Engineer: A phenylalanine on a target loop stands out at this site, beside a helix bearing methionine and leucine. The target is a 4Fe-4S ferredoxin-type domain-containing protein from Lachnospiraceae.

Target sequence: MPEKIKLDGCVNCRACEMACSLHHTGKFGYKYSSISIGLAGDGVGVCFKEPFTCDTCEGEGENNFQCVKYCYRAKDALRVFIAAQGKGISAV

Starting minibinder, 75 residues: SPFERKIARTMEDFNEKFEKKAEDYEDNPKAGKELLKILMEAGKEVDKVKSVKEFQKKMEKQLKKVKKILKKYNN

In silico complex, binder last:
Amino acid sequence: MPEKIKLDGCVNCRACEMACSLHHTGKFGYKYSSISIGLAGDGVGVCFKEPFTCDTCEGEGENNFQCVKYCYRAKDALRVFIAAQGKGISAV
Amino acid sequence: SPFERKIARTMEDFNEKFEKKAEDYEDNPKAGKELLKILMEAGKEVDKVKSVKEFQKKMEKQLKKVKKILKKYNN
């Protein structure tokens, strides 16, 4: 598991992981999420799981990252995190 | 902050209970979407509390909502 990057404002609700799992498979739970949320230092952080499976929410419409859509507390920080990593995939 | 750390810990405890209750509904996307809204609402509740104890009470209410949703989709 890669080192988690702290998400300012994140409170460990994990809605983003559930939304990602639903996007990929229609299944509820954490196992199909491309990202992992967890305690990191004295806060909460995010990382992409290995192997990398994020598809920038292909099929959900333009700029409609499901993890970001359901993130209330840290939406902007999460959007930046996903965009920085996902742009590399989309640009390919 | 110490407050945010305690909130995150409270959410971790909620997550453990939530996962146990929701585990059998993995293949039900309608139930999944309703439960997802519960998780997002939990994040919103942090803005509505002034203490960790108040947040813990709100999270107990959220677990009751989880039970109601799961009864609707009876396993």
């Amino acid at each position: 598991m890669p080192e988690k990057i702290k998400l300012d404002g994140c409170v460990n609700c994990r809605a983003c992981e559930m939304a990602c799992s639903l996007h990929h498979t229609g299944k509820f739970g954490y196992k199909y999420s491309s990202i992992s949320i967890g305690l990191a230092g004295d806060g909460v952080g995010v990382c992409f799981k290995e192997p990398f499976t994020c598809d920038t929410c292909e099929g959900e419409g333009e700029n409609n990252f499901q993890c970001v859509k359901y993130c209330y507390r840290a939406k902007d920080a999460l959007r930046v995190f996903i965009a920085a990593q996902g742009k590399g995939i989309s640009a390919v | 902050s110490p407050f945010e750390r305690k909130i995150a810990r409270t959410m971790e405890d909620f997550n453990e209970k939530f996962e146990k209750k929701a585990e059998d509904y993995e293949d039900n996307p309608k139930a999944g979407k309703e439960l997802l809204k519960i998780l997002m609402e939990a994040g919103k509740e942090v803005d509505k509390v002034k203490s960790v104890k108040e947040f813990q009470k709100k999270m107990e209410k959220q677990l009751k909502k989880v039970k109601k949703i799961l009864k609707k989709y009876n396993n």

Analyst: All structures and binding outcomes here are computational estimates, and none has been measured. Mutations are always in the binder, and each variant is compared with the incumbent, the best design so far.

Engineer: With Asn15Trp, Leu36Met and Val46Ala, is the complex more or less stable?

Analyst: Less stable, by prediction. In helix 1, Trp15 reaches target Met18 and Tyr30 but forfeits a hydrogen bond to target Asn12. In helix 2, Met36 loses target Ala15 and Ala46 loses target Arg73. Any of these could matter.

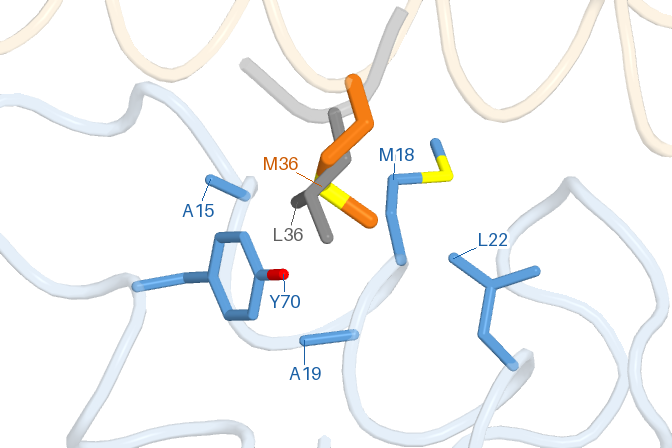
Leu36Met beside target Ala15, Met18, Leu22 and Tyr70, with the old side chain gray, the new orange and the target blue. Each close-up shows one of several predicted models, with close polar atoms joined by dashes; the text counts only contacts that most of the models share.

Engineer: Do Arg9Gln, Met11Phe and Glu19Phe help or harm binding?

Analyst: Neither, in the model. Phe11 adds target Val11, Phe19 spreads onto target Phe28 and Gly29, and position 9 remains peripheral. The extra aromatic contact brings no evident benefit.

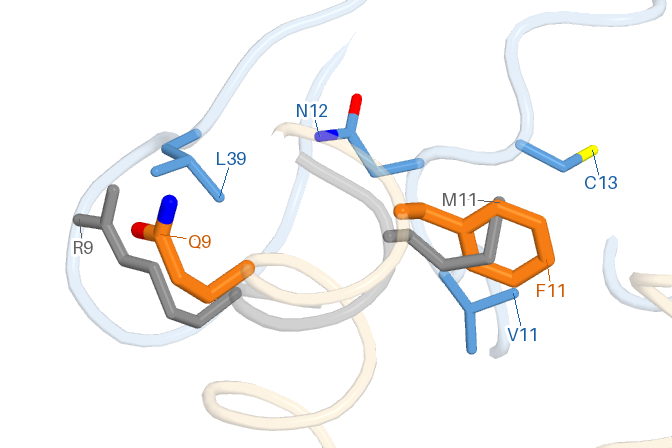
Met11Phe and Arg9Gln near target Val11, Asn12, Cys13 and Leu39.

Engineer: Should Asn15Asp, Glu26Asp and Lys44Ile keep, gain or lose binding?

Analyst: Likely keep it. Asp15 drops the bond to target Asn12, the shorter loop residue Asp26 loses its backbone bond to target Phe28, and Ile44 still meets target Tyr72. A new salt bridge from binder Glu4 to target Arg73 may compensate.

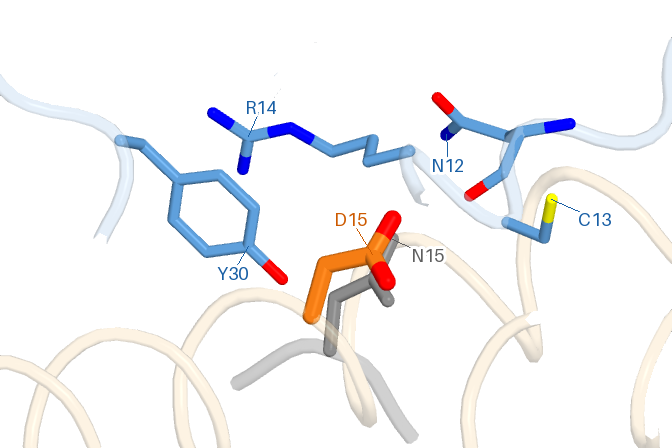
Asn15Asp near target Asn12, Arg14 and Tyr30.

Engineer: How stable is the complex with Glu19Leu, Leu36Gln and Asp47Arg?

Analyst: Predicted to be less stable. Leu19 retains target Tyr30, but polar Gln36 withdraws from target Ala15, Met18 and Ala19, a hydrophobic patch. Arg47 gives up the salt bridge to target Arg73 and brings a like charge. Both changes are plausible causes.

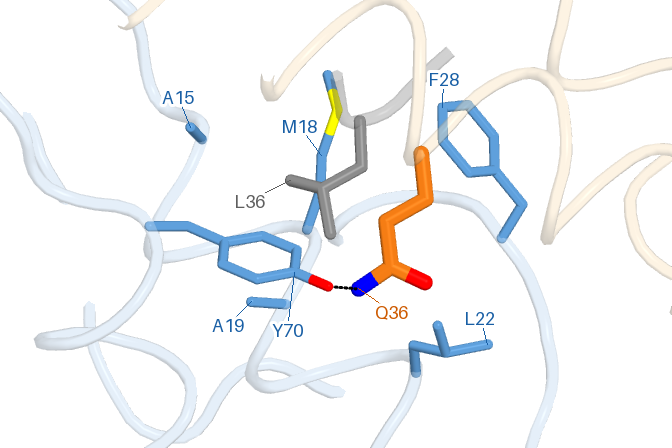
Leu36Gln beside target Ala15, Met18, Ala19, Leu22 and Tyr70.

Engineer: Do Asn15His, Phe18Met and Leu36Met help or harm?

Analyst: Neither, as computed. His15 hydrogen-bonds to target Tyr30 and the backbone of target Asn12 and Cys13. That may offset Met18 drawing away from the target's own Met18, and Met36 missing target Ala15.

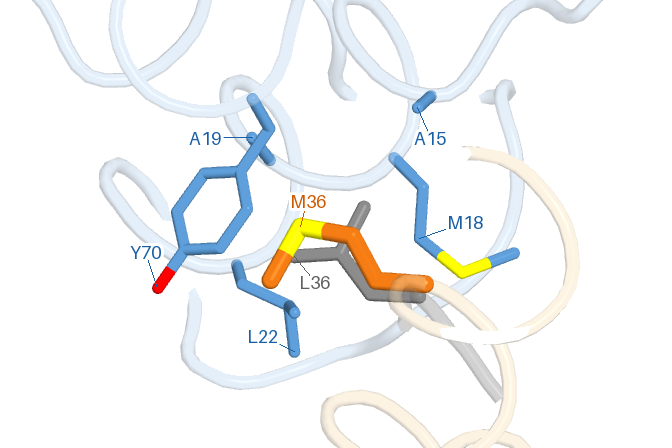
Leu36Met among target Ala15, Met18, Ala19, Leu22 and Tyr70.

Engineer: What is expected of Ala22Phe with Lys44Leu?

Analyst: Binding likely holds. Phe22 extends from target Phe28 to Met18, Gly29 and Tyr30, while Leu44 takes lysine's place against target Tyr72. There seems to be room for a ring, but no need for one.

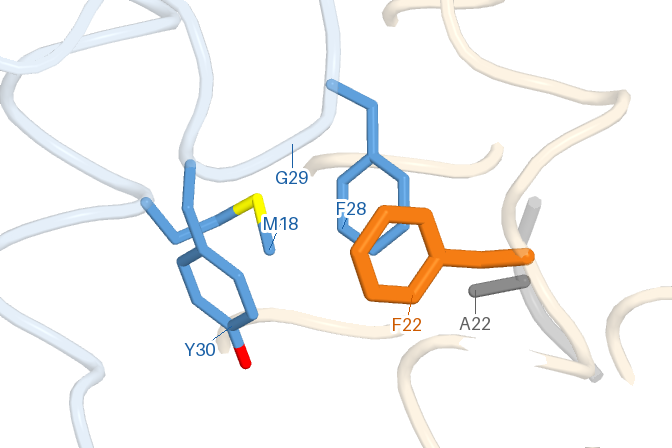
Ala22Phe near target Met18, Phe28, Gly29 and Tyr30.

Engineer: Would Ala8Val and Leu39Ile change the complex's stability?

Analyst: It is modelled as about equally stable. Val8 settles against target Val11, Asn12 and Val44, which alanine only brushes. Ile39 keeps target Ala15 and Met18 and adds Cys13. These modest aliphatic swaps appear tolerated.

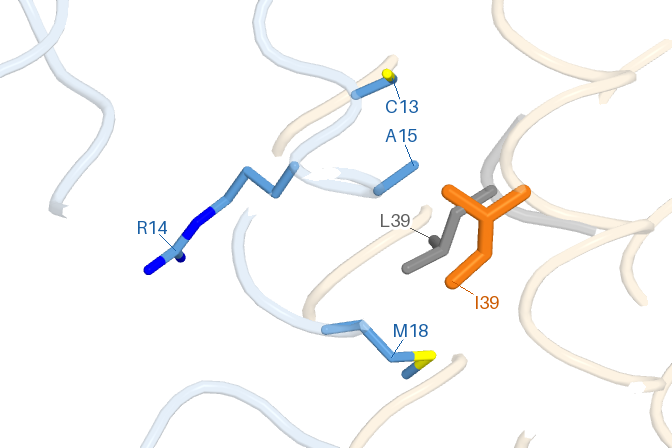
Leu39Ile beside target Cys13, Ala15 and Met18.

Engineer: Do Gly32Ser, Gly43Ala and Lys44Met help or harm?

Analyst: Neither, by prediction, so the starting design remains the incumbent. Along helix 2, Ser32 reaches target Phe28, Ala43 reaches target Cys13 and Tyr72, and Met44 stays against that tyrosine. Filling the space beside the glycines makes little difference here.

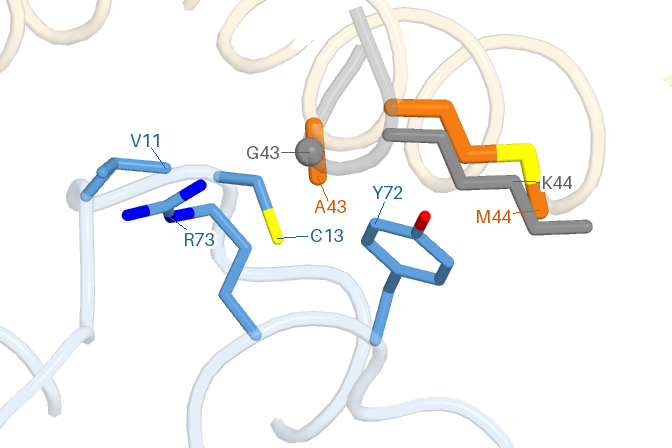
Gly43Ala and Lys44Met near target Cys13, Tyr72 and Arg73.

Engineer: Do Asn15Ala, Phe18Ile and Leu36Tyr keep, gain or lose binding?

Analyst: They likely lose binding. Ala15 trades the bond to target Asn12 for a backbone bond to target Tyr30, and Ile18 only grazes target Met18. Tyr36 loses target Ala15 and Tyr70, suggesting that a rigid ring fits this patch poorly, though it isn't isolated.

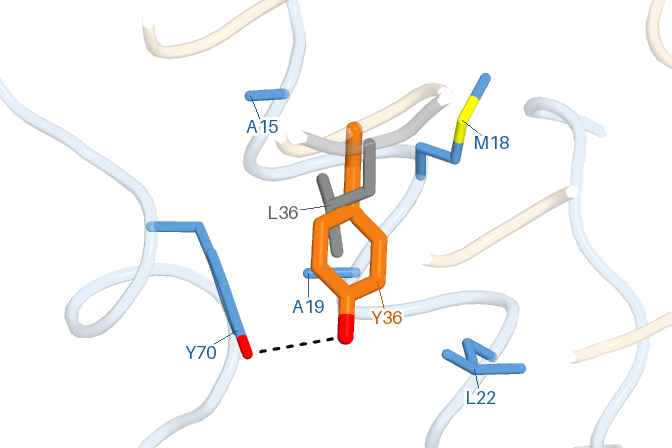
Leu36Tyr beside target Ala15, Met18, Leu22 and Tyr70.

Engineer: With Ala8Pro, Gly32Ser and Lys44Met, is the complex more or less stable?

Analyst: More stable, as computed, and this becomes the incumbent. Pro8 rests on target Val44, and its backbone hydrogen-bonds to target Asn12. Ser32 meets target Phe28, Met44 keeps target Tyr72, and binder Asp47 gains a bond to that tyrosine. Ser32 and Met44 bring no gain alongside Ala43, which hints at proline, perhaps through how it sets helix 1, without isolating it.

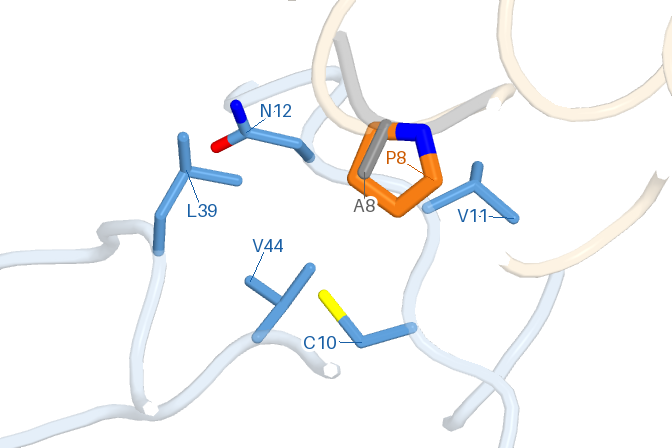
Ala8Pro near target Val11, Asn12, Leu39 and Val44.

Engineer: Do Glu26Gln and Met40Val help or harm?

Analyst: They help in the model, and both join the incumbent. Gln26 sheds a charge while keeping its backbone bond and contact with target Phe28. The smaller Val40 still touches target Tyr70. The partners are unchanged, so contacts don't explain the gain.

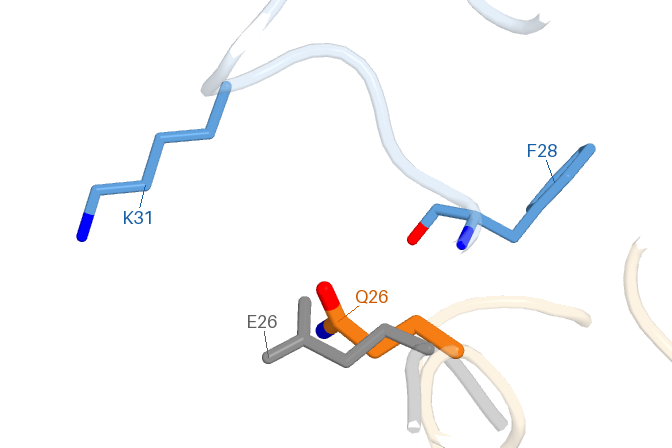
Glu26Gln near target Phe28 and Lys31.

Engineer: What should Phe18Ser and Gln26Asn do to binding?

Analyst: A large loss is likely. Binder Phe18 lies against target Phe28 in the incumbent, and serine hardly reaches it. Asn26 keeps the backbone bond but loses its packing there. Together they probably leave that ring poorly covered.

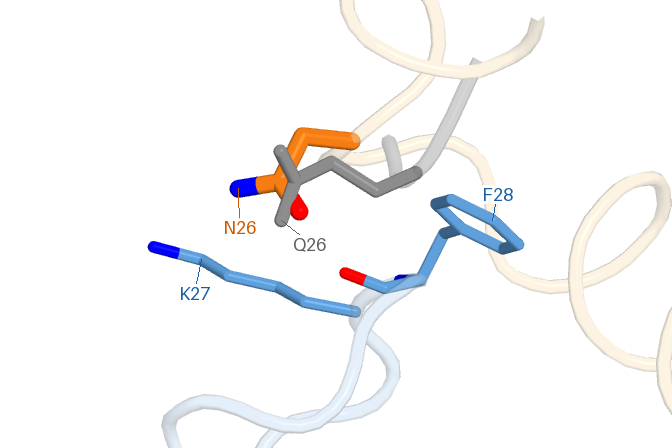
Gln26Asn beside target Lys27 and Phe28.

Engineer: How stable is the complex with Pro8Ala, Leu36Met and Asp47Glu?

Analyst: Far less stable, by prediction. Ala8 keeps the bond to target Asn12 but loses target Val44, Met36 loses target Leu22, and Glu47 preserves the links to target Tyr72 and Arg73. Lost hydrophobic contact may be responsible, although Met36 is tolerated in one earlier combination.

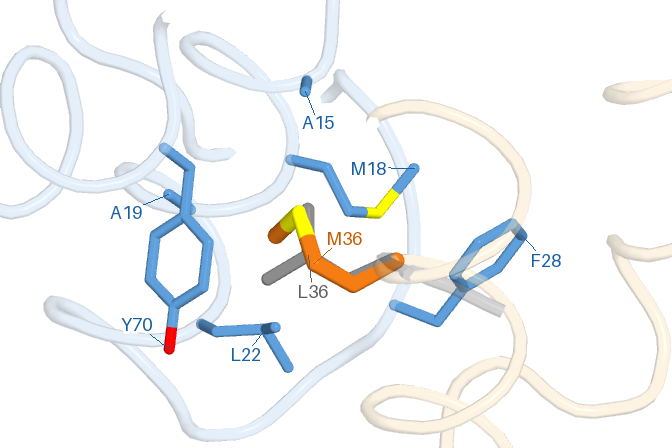
Leu36Met near target Met18, Leu22, Phe28 and Tyr70.

Engineer: Do Ile7Arg and Pro8Gln help or harm?

Analyst: They harm modelled binding severely. Ile7 meets target Val11, whereas charged Arg7 finds no lasting partner. Gln8 still touches target Val44 but loses the backbone bond to target Asn12. This end of helix 1 seems to suit compact nonpolar residues.

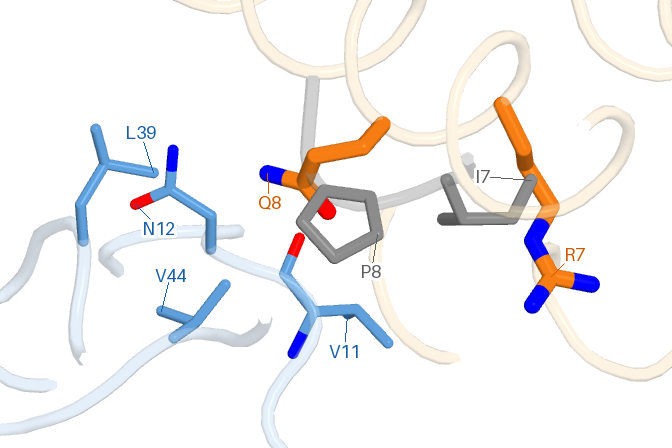
Pro8Gln and Ile7Arg near target Val11, Asn12 and Val44.

Engineer: Do Leu39Tyr and Gly43Asn keep, gain or lose binding?

Analyst: They likely lose a great deal. Tyr39 hydrogen-bonds to the backbone of target Cys13, and Asn43 gains a backbone bond with target Tyr72. Yet binder Ile7 and Pro8 lose their hold on target Val11, Asn12 and Val44. The added bulk may lever helix 1 away.

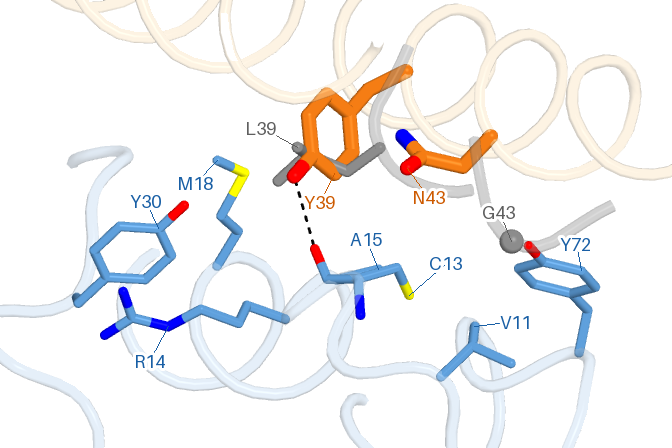
Leu39Tyr and Gly43Asn near target Cys13, Ala15, Met18 and Tyr72.

Engineer: With Asn15Tyr and Leu39Met, is the complex more or less stable?

Analyst: Much less stable, as computed. Tyr15 adds target Met18 and Tyr30 but drops the bond to target Asn12, while Met39 spreads to target Arg14 and Phe28. Both now touch target Met18, so crowding is possible, but the contacts don't explain so large a loss.

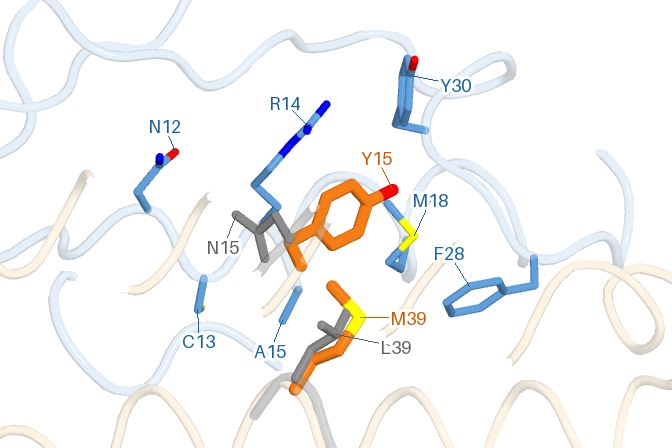
Leu39Met and Asn15Tyr near target Asn12, Arg14, Met18, Phe28 and Tyr30.

Engineer: Do Glu12Lys, Asn15Thr and Gly43Ala help or harm?

Analyst: They are predicted to help, and all enter the incumbent. Lys12 reverses a charge while staying against target Leu39. Thr15 gives up the bond to target Asn12 and nestles against target Cys13 and Arg14, and Ala43 meets target Cys13 and Tyr72. A closer fit around that cysteine is plausible, though no single mutation can be credited.

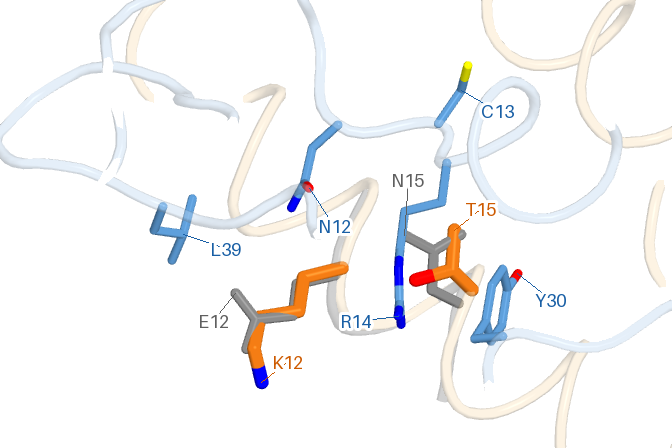
Asn15Thr and Glu12Lys near target Asn12, Cys13, Arg14 and Leu39.

Engineer: What is expected of Met11Tyr, Ser32His and Leu36Phe?

Analyst: Likely a large loss of binding, and the model cannot place the binder reliably. The original residues face target Val11 through Cys13, Phe28 and the hydrophobic helix, respectively. Rings at all three may be too bulky, but there are no trustworthy contacts to confirm that.

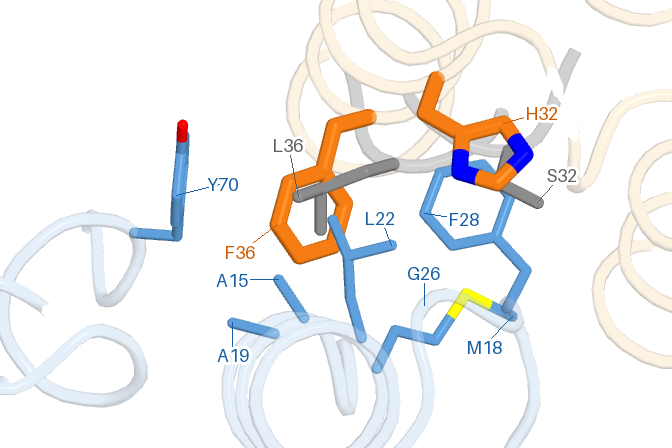
Leu36Phe and Ser32His with target Met18, Leu22, Phe28 and Tyr70.

Engineer: How stable is the complex with Lys12Glu, Gln26Glu and Leu36Val?

Analyst: Less stable, by prediction. Glu12 drifts from target Leu39, while Glu26 keeps its links to target Phe28. The shorter Val36 retains target Met18 and Tyr70 but loses Ala15, Ala19 and Leu22. It probably underfills the patch, though the restored negative charges may contribute.

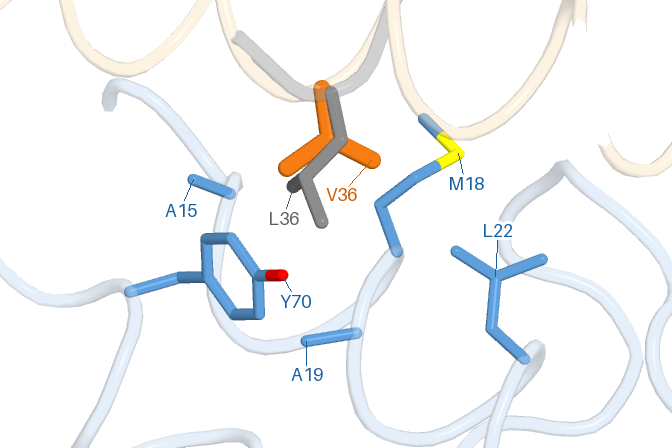
Leu36Val beside target Ala15, Met18, Ala19, Leu22 and Tyr70.

Engineer: Which design is best overall?

Analyst: The incumbent carrying Ala8Pro, Glu12Lys, Asn15Thr, Glu26Gln, Gly32Ser, Met40Val, Gly43Ala and Lys44Met. Its predicted binding is far better than the start's, and the modelled interface is confident.

Final sequence: SPFERKIPRTMKDFTEKFEKKAEDYQDNPKASKELLKILVEAAMEVDKVKSVKEFQKKMEKQLKKVKKILKKYNN

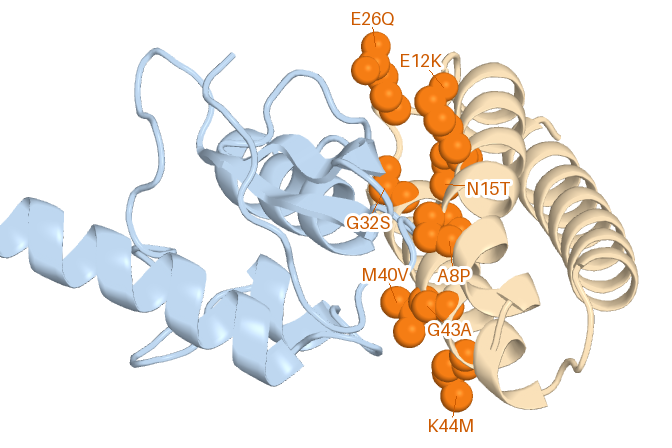
The final complex, with the target pale blue, the binder pale orange and side chains that differ from the start as orange spheres.

Engineer: What does this target want from a binder?

Analyst: The predictions favor aliphatic side chains against the target helix: Leu36 spanning target Ala15, Met18, Ala19, Leu22 and Tyr70, with Leu39 and Val40 alongside. No variant replacing Leu36 improves. They also favor covering target Phe28 with binder Phe18, Ala22, Gln26, Ser32 and Leu35.

Binder Ile7, Pro8 and Met11 suit the region around target Val11, Asn12 and Val44, while compact Thr15 and Ala43 flank target Cys13. At the edges, binder Lys12 meets target Leu39, Met44 meets target Tyr72, and Asp27 and Asp47 pair with target Lys27 and Arg73.

Since these mutations come in groups, the cautions are inferences. The predictions disfavor polar, short or aromatic residues at binder position 36, large rings at 15 and 39, long polar residues at 7 and 8, serine at 18 and a positive charge at 47. Extra contacts or hydrogen bonds alone do not reliably improve predicted binding.